Student: The target is a STAS domain-containing protein from Desulfonatronovibrio.

Target sequence: MANFEVSSDSTKAVMNLQGNLNVEHASELHRMILETLQKHEVVQIDMSNVESVDLTFLQLVCALYKEAVRGGKRLIFEPIPHRIVKKAEKMGFTEEYTGGYFWKGDVDA

Starting binder: SKEKEFIKYFKKYIKVFKEFNGTKIEKKEYKLMKIDLLEKIAENEEEEKSLKKFANKLIKKLPDNADDALDYLDKLLN

Predicted complex (target, then binder):
Amino acid sequence: MANFEVSSDSTKAVMNLQGNLNVEHASELHRMILETLQKHEVVQIDMSNVESVDLTFLQLVCALYKEAVRGGKRLIFEPIPHRIVKKAEKMGFTEEYTGGYFWKGDVDA
Amino acid sequence: SKEKEFIKYFKKYIKVFKEFNGTKIEKKEYKLMKIDLLEKIAENEEEEKSLKKFANKLIKKLPDNADDALDYLDKLLN
């Protein structure tokens, strides 16, 4: 089950994602993070309680980085469980492969 | 049926990925989608062996690109 909570001030928001982030939730997550990016200069996505992701979520991350760059916003995914970083790398989702539109890959374990 | 639910899930998976990609899905990306779905089913120990066999058979029969796969999957649901 995917859940999220938002805590923020006028310039920064922290979104705490939980559970299984997959195709069932991808469109809703995309919308919610975009809306948060529109309202804040910095958005941090805390993935410490995320259990799993699929390719739709990984592509979503890439799309969100592109949107953040276009809007002059800062998007940060931190912390990210190591197993999720490794899955992303296995599936070809790295900062290098995406041309700079993905997280850097070093995470808290 | 669980087979029909898997077909619907795969259709949604392709459509959502395509939406975020902004254009068509390349053959490499489509191949990764098939691998990801098969790995998800294989990791679910409670999933029936018959569904796992169905998924593997379906994946082998699919066209080699995402757009044709969507048409094929639509025909299976009708």

Tutor: All structures and outcomes here are computed predictions, not measurements.

Student: In the first trial, is the binder with p.Tyr9His worse at binding than the starting design?

Tutor: No, they're predicted to be comparable. The starting design has no reliable placement, and His9, in the binder's first helix, only grazes target Val23 and Glu24. The change is dropped.

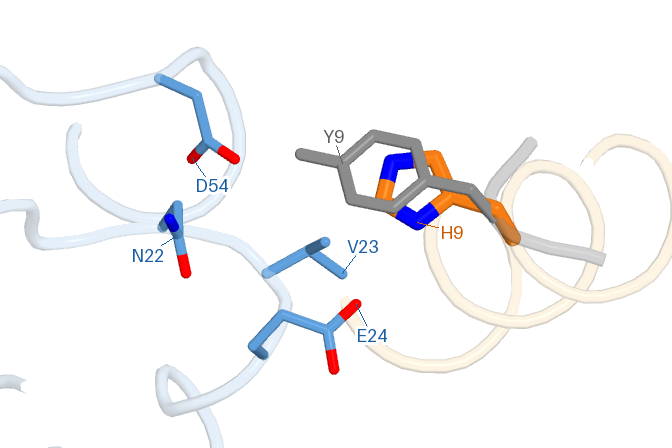
Binder p.Tyr9His near target Val23 and Glu24, with the old side chain gray, the new one orange and target residues blue. In every panel, a dashed line is a polar contact in that particular model; some don't hold up in repeat predictions, and the text doesn't count them.

Student: Is binding preserved with p.Phe20Met?

Tutor: No, predicted binding is reduced. With either a ring or a flexible chain at this first-helix position, the docking is uncertain, so contacts can't explain the decline.

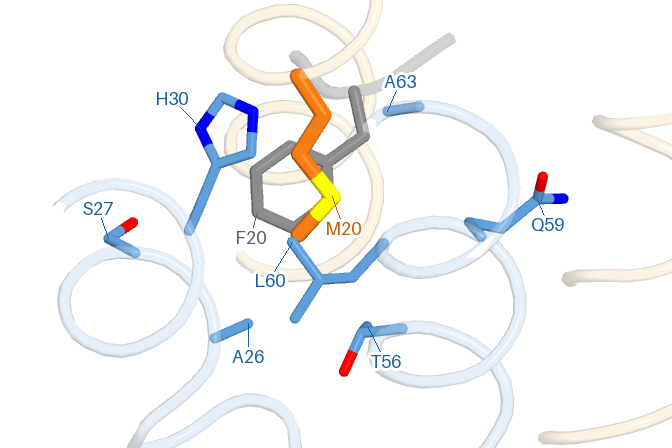
p.Phe20Met near target His30, Gln59 and Leu60.

Student: Is p.Tyr13Phe worth synthesizing for tighter binding?

Tutor: Yes, likely: the predicted gain is large. The binder now settles into place, with first-helix Phe13 against target Val23, Asp54, Leu55 and Thr56. Removing the hydroxyl may suit this partly greasy patch in this design. It becomes the current lead.

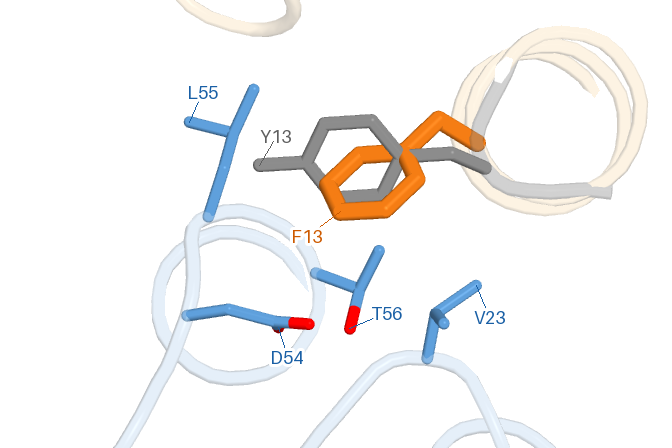
p.Tyr13Phe with target Val23, Asp54, Leu55 and Thr56.

Student: Does p.Phe13Tyr/p.Phe20Leu/p.Met33Phe bind worse than the current lead?

Tutor: No, it's predicted to bind better, and all three changes carry forward. Restored Tyr13 still meets target Val23, Leu55 and Thr56, so its hydroxyl is acceptable here. Leu20 keeps phenylalanine's place against target His30, Gln59, Leu60 and Ala63, while second-helix Phe33 replaces methionine against target Leu55.

Elsewhere, binder Ile35 reaches target Met91, and binder Tyr9 loses a hydrogen bond to target Glu24. Binder Asp36 gains contact with target Leu55, though near the like-charged target Asp54. The nonpolar fit may be better, but no single change can be credited.

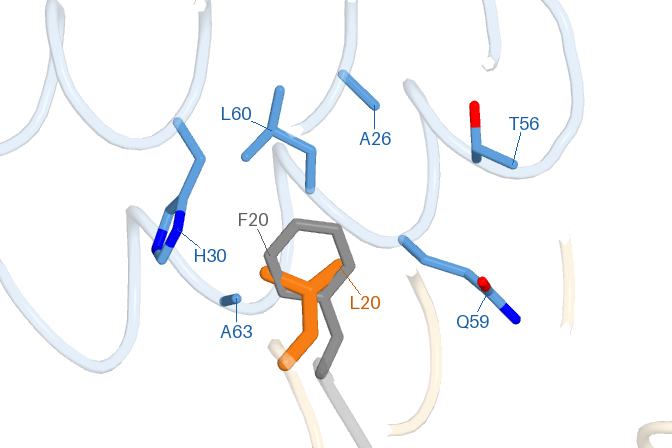
p.Phe20Leu with target His30, Gln59, Leu60 and Ala63.

Student: Is binding preserved with p.Phe17Tyr/p.Asn21Phe/p.Glu26Ala?

Tutor: Yes, essentially, in the prediction. In the first helix, Tyr17 skims target Gln59 as phenylalanine did, and Phe21 rests on target Gln59 and Ala63, where asparagine had no lasting contact. Binder loop position 26 stays uninvolved. The added contact brings no net gain, so the current lead stays.

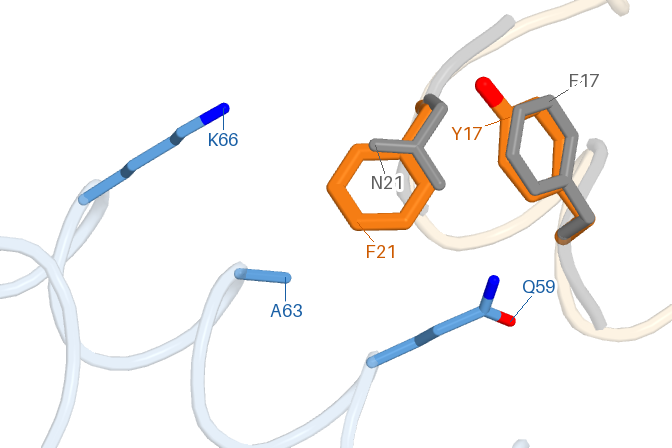
p.Asn21Phe and p.Phe17Tyr near target Gln59 and Ala63.

Student: Is p.Glu19Gln/p.Leu20Ile/p.Leu32Phe worth making?

Tutor: No, it's predicted to bind far worse, with no dependable placement. In the current lead, first-helix Glu19 hydrogen-bonds to target Ser27 and His30, Leu20 nestles by target Leu60, and second-helix Leu32 touches target Leu55. Losing the charge or reshaping either leucine could be responsible.

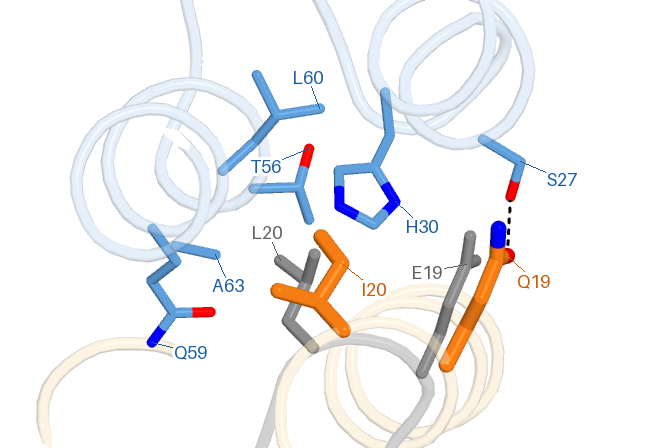
p.Leu20Ile and p.Glu19Gln near target Ser27, His30 and Leu60.

Student: Is p.Glu19Ile/p.Asn21Phe/p.Leu70Val a worse binder?

Tutor: Yes, far worse in the model, and the docking becomes uncertain. Isoleucine can't make Glu19's hydrogen bonds, which makes it the main suspect, since Phe21 was tolerated earlier. Fourth-helix Leu70 had no steady target contact, though shrinking it might affect the fold.

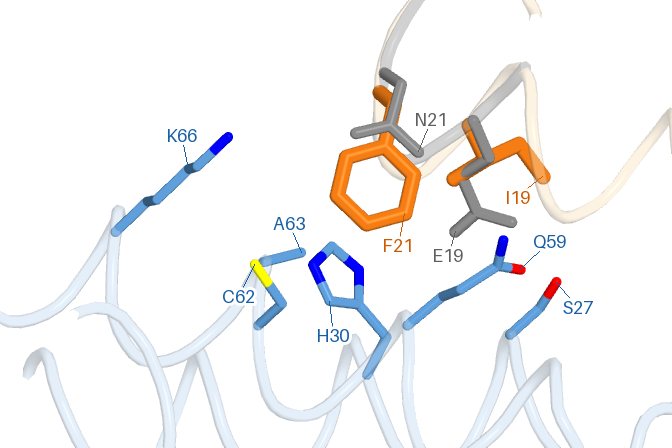
p.Glu19Ile and p.Asn21Phe near target Ser27, His30 and Gln59.

Student: Does binding survive p.Val16Pro/p.Glu19Leu/p.Asp36Tyr?

Tutor: No, it's predicted to fall sharply, leaving no trustworthy arrangement. Val16 sat against target Ala26 and Thr56, and proline tends to disrupt a helix. Leucine lacks Glu19's polar tip. Second-helix Asp36 had a salt bridge to target Lys87, impossible for tyrosine, and a hydrogen bond to target Leu55's backbone. Any of these could matter.

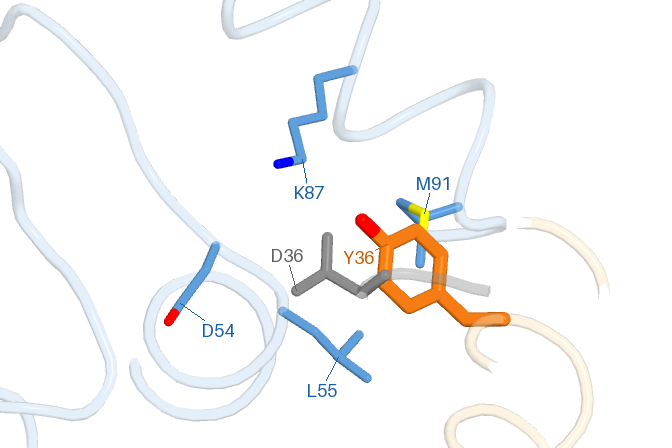
p.Asp36Tyr, laid onto the earlier design's pose, near target Asp54, Leu55 and Lys87.

Student: Would p.Phe17Leu be worth synthesizing?

Tutor: No, expect much weaker binding. Phe17 only brushed target Gln59, whereas leucine presses against target Leu55, Thr56 and Gln59. Binder Tyr13 gains a hydrogen bond to target Leu55's backbone, and binder Val16 shifts from target Ala26 to Val23. However, binder Leu20 loses target Ala63, and binder Phe33 loses target Leu55. The ring may hold its neighbours in position, so more contact at one residue needn't help overall.

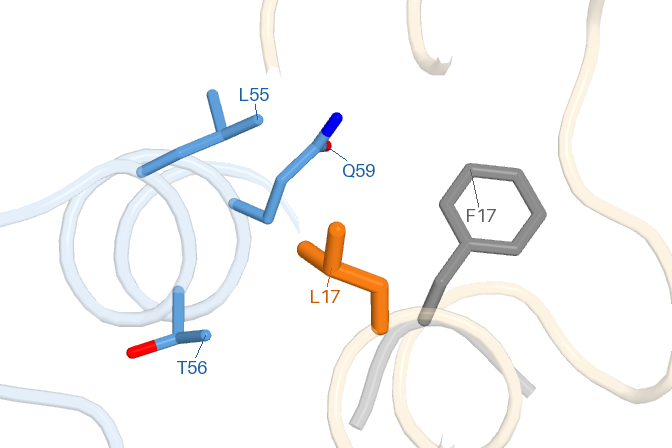
p.Phe17Leu with target Leu55, Thr56 and Gln59.

Student: Is p.Phe17Glu/p.Phe33His/p.Asp36Tyr worse than the current lead?

Tutor: Yes, predicted binding is far worse, and the placement is unreliable. The ring at 17 becomes a charge, Phe33's greasy contact with target Leu55 is traded for a polar ring, and Asp36's salt bridge goes. Their effects can't be separated.

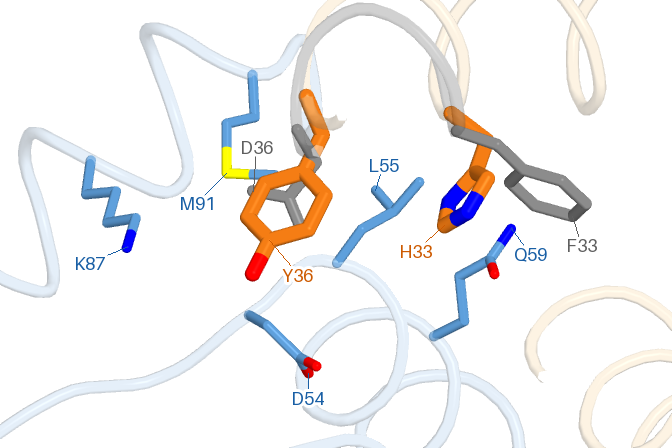
p.Asp36Tyr and p.Phe33His near target Leu55 and Lys87.

Student: Is binding preserved with p.Ile35Val?

Tutor: Yes, the prediction is essentially unchanged. Second-helix Ile35 touched target Met91, while the shorter valine has no steady contact, suggesting that this touch contributes little. Ile35 stays.

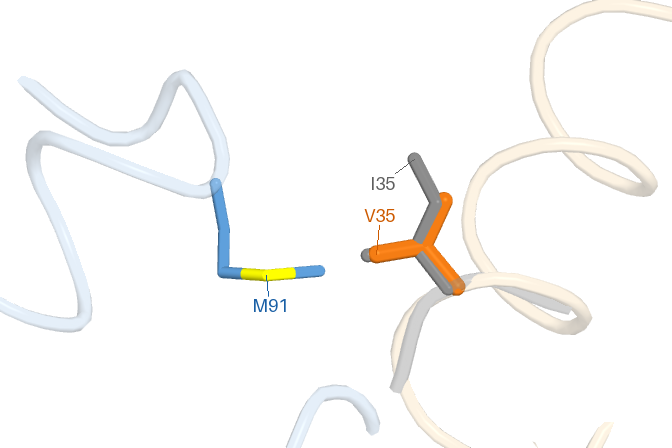
p.Ile35Val near target Met91.

Student: Is p.Ile35Lys worth making?

Tutor: Probably not; predicted binding looks unchanged. Lysine's long chain keeps the contact with target Met91, and it adds a hydrogen bond to target Lys90's backbone. That isn't enough to displace the current lead.

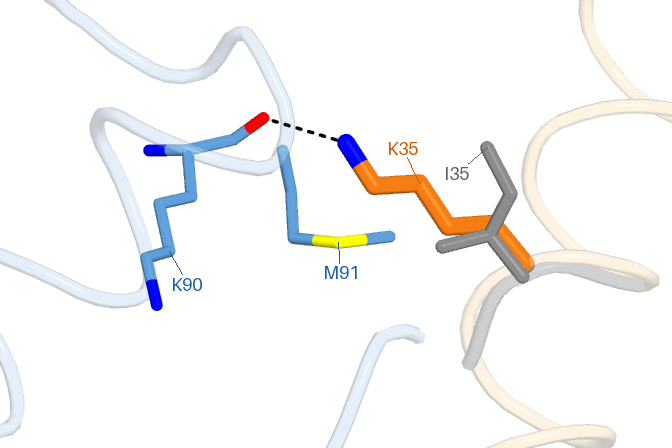
p.Ile35Lys with target Lys90 and Met91.

Student: Does p.Lys12Tyr/p.Glu19His/p.Leu32Trp bind worse?

Tutor: Yes, far worse by prediction, with no settled position. First-helix Lys12 lay against target Val23 and formed a salt bridge with target Glu24, which tyrosine can't keep. Histidine may miss Glu19's partners, and tryptophan may crowd target Leu55.

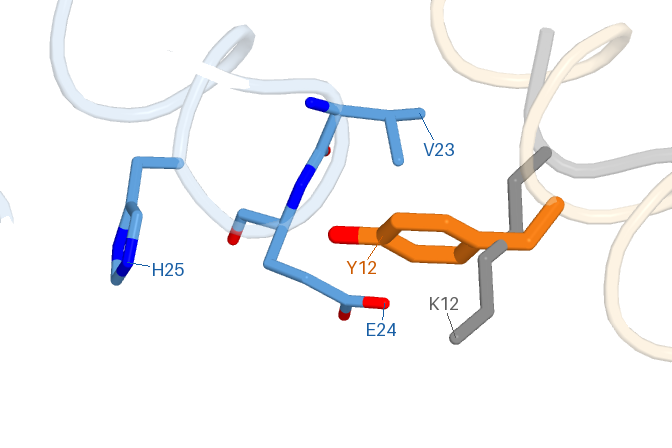
p.Lys12Tyr, laid onto the earlier design's pose, near target Val23 and Glu24.

Student: Is binding retained with p.Val16Trp/p.Leu20Trp/p.Phe33Leu?

Tutor: No, modelled binding drops steeply and the docking is doubtful. Val16 and Leu20 fitted against target Ala26, Thr56 and Leu60, where two tryptophans are plausibly too bulky. Leu33 also offers target Leu55 less surface than phenylalanine did.

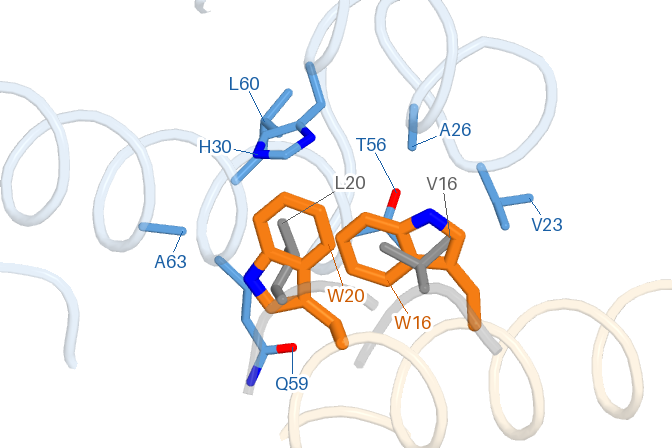
p.Leu20Trp and p.Val16Trp near target Ala26, Thr56 and Leu60.

Student: Should I synthesize p.Tyr13His/p.Phe33Met/p.Ala66Ser?

Tutor: No, it probably binds far worse, and the model can't place it reliably. Tyr13 and Phe33 both covered target Leu55, and a smaller polar ring and a flexible chain may do that less well, although Met33 served in an earlier lead. Fourth-helix Ala66 had no lasting target contact.

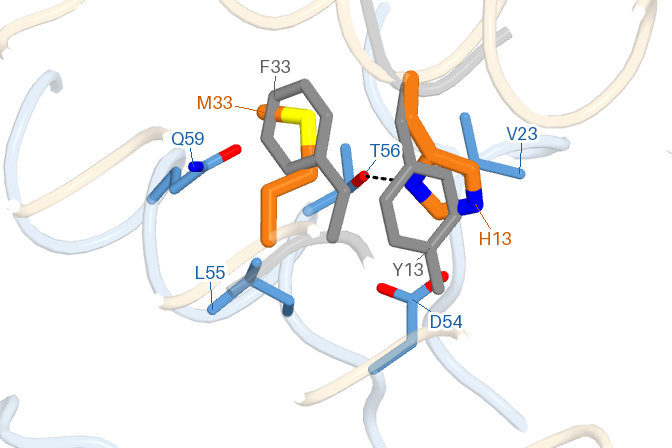
p.Tyr13His and p.Phe33Met near target Val23, Leu55 and Thr56.

Student: Is p.Lys8Glu/p.Asn21Phe/p.Ile35Lys worse than the current lead?

Tutor: No, it's predicted to be better, and becomes the current lead. Phe21 adds contact with target Gln59 and Ala63. Lys35 lies along target Lys90 and Met91, hydrogen-bonding to Lys90's backbone. First-helix position 8 has no steady contact before or after. Neither Phe21 nor Lys35 brought a gain in earlier trials, so their combination or the charge reversal may matter; the contacts don't settle which.

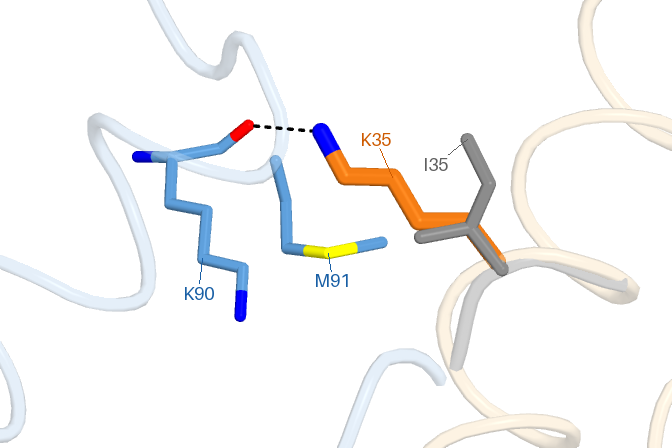
p.Ile35Lys with target Lys90 and Met91.

Student: Is binding preserved with p.Lys12Tyr/p.Glu19Gln/p.Phe33Pro?

Tutor: No, predicted binding is greatly reduced, without a credible placement. Lys12's salt bridge to target Glu24 goes, Glu19 loses its charge beside target Ser27 and His30, and proline removes the ring against target Leu55 while probably distorting the second helix.

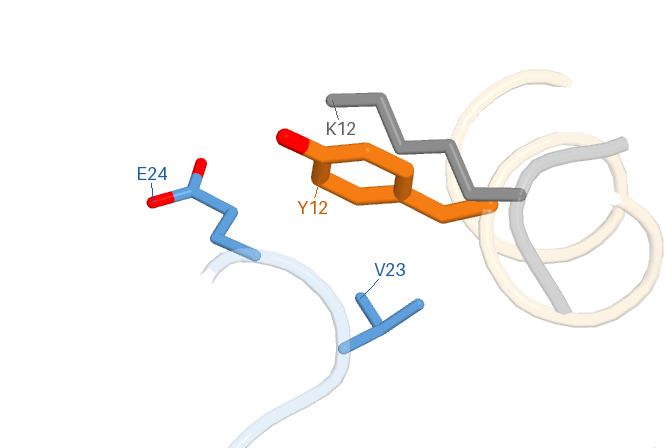
p.Lys12Tyr near target Val23 and Glu24.

Student: Is p.Val16Ser worth synthesizing?

Tutor: No, it's expected to bind far worse. Valine fitted against target Ala26 and Thr56, but the smaller, polar serine only skims these and target Val23. Hydrogen bonds from binder Glu19 to target His30 and from binder Glu29 to target Tyr97 also disappear. This isolated change suggests that valine's snug fit steadies the wider interface.

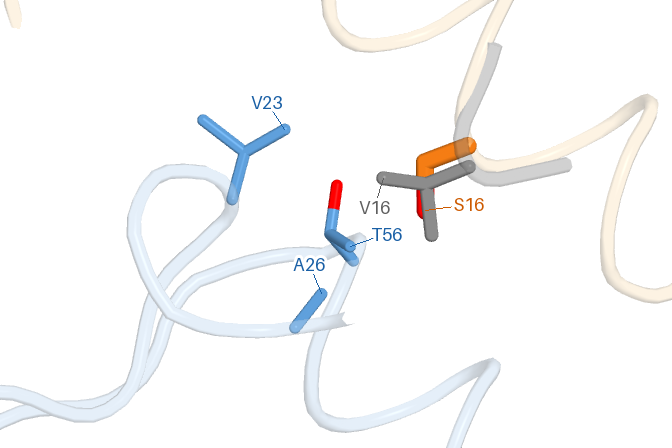
p.Val16Ser near target Val23, Ala26 and Thr56.

Student: Which design is best overall?

Tutor: The one carrying p.Lys8Glu/p.Phe20Leu/p.Asn21Phe/p.Met33Phe/p.Ile35Lys relative to the start. It's predicted to bind far better than the starting design, with a confidently modelled interface.

Final sequence: SKEKEFIEYFKKYIKVFKELFGTKIEKKEYKLFKKDLLEKIAENEEEEKSLKKFANKLIKKLPDNADDALDYLDKLLN

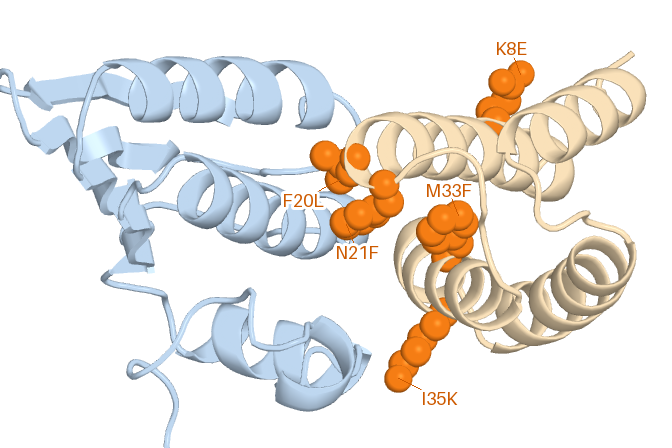
The final complex, with the target pale blue, the binder pale orange and side chains that differ from the start as orange spheres.

Student: What does this target want from a binder?

Tutor: The predictions favor two helices presenting well-fitted, mostly nonpolar side chains. The first offers an aromatic ring at 13 to target Val23, Leu55 and Thr56, a compact valine at 16 to target Ala26 and Thr56, and leucine at 20 to target His30 and Leu60. It also keeps a ring at 17, despite little direct contact. In the second, Leu32 and Phe33 cover target Leu55.

Around these, the favored design pairs binder Lys12 with target Glu24, binder Glu19 with target Ser27 and His30, and binder Asp36 with target Lys87, though these were only changed in combinations. Binder positions 21 and 35 look more permissive.

The clearest things to avoid, by prediction, are serine at 16 and leucine at 17. With less certainty, the predictions also disfavor helical prolines, tryptophans at 16, 20 or 32, and removing those charged partners.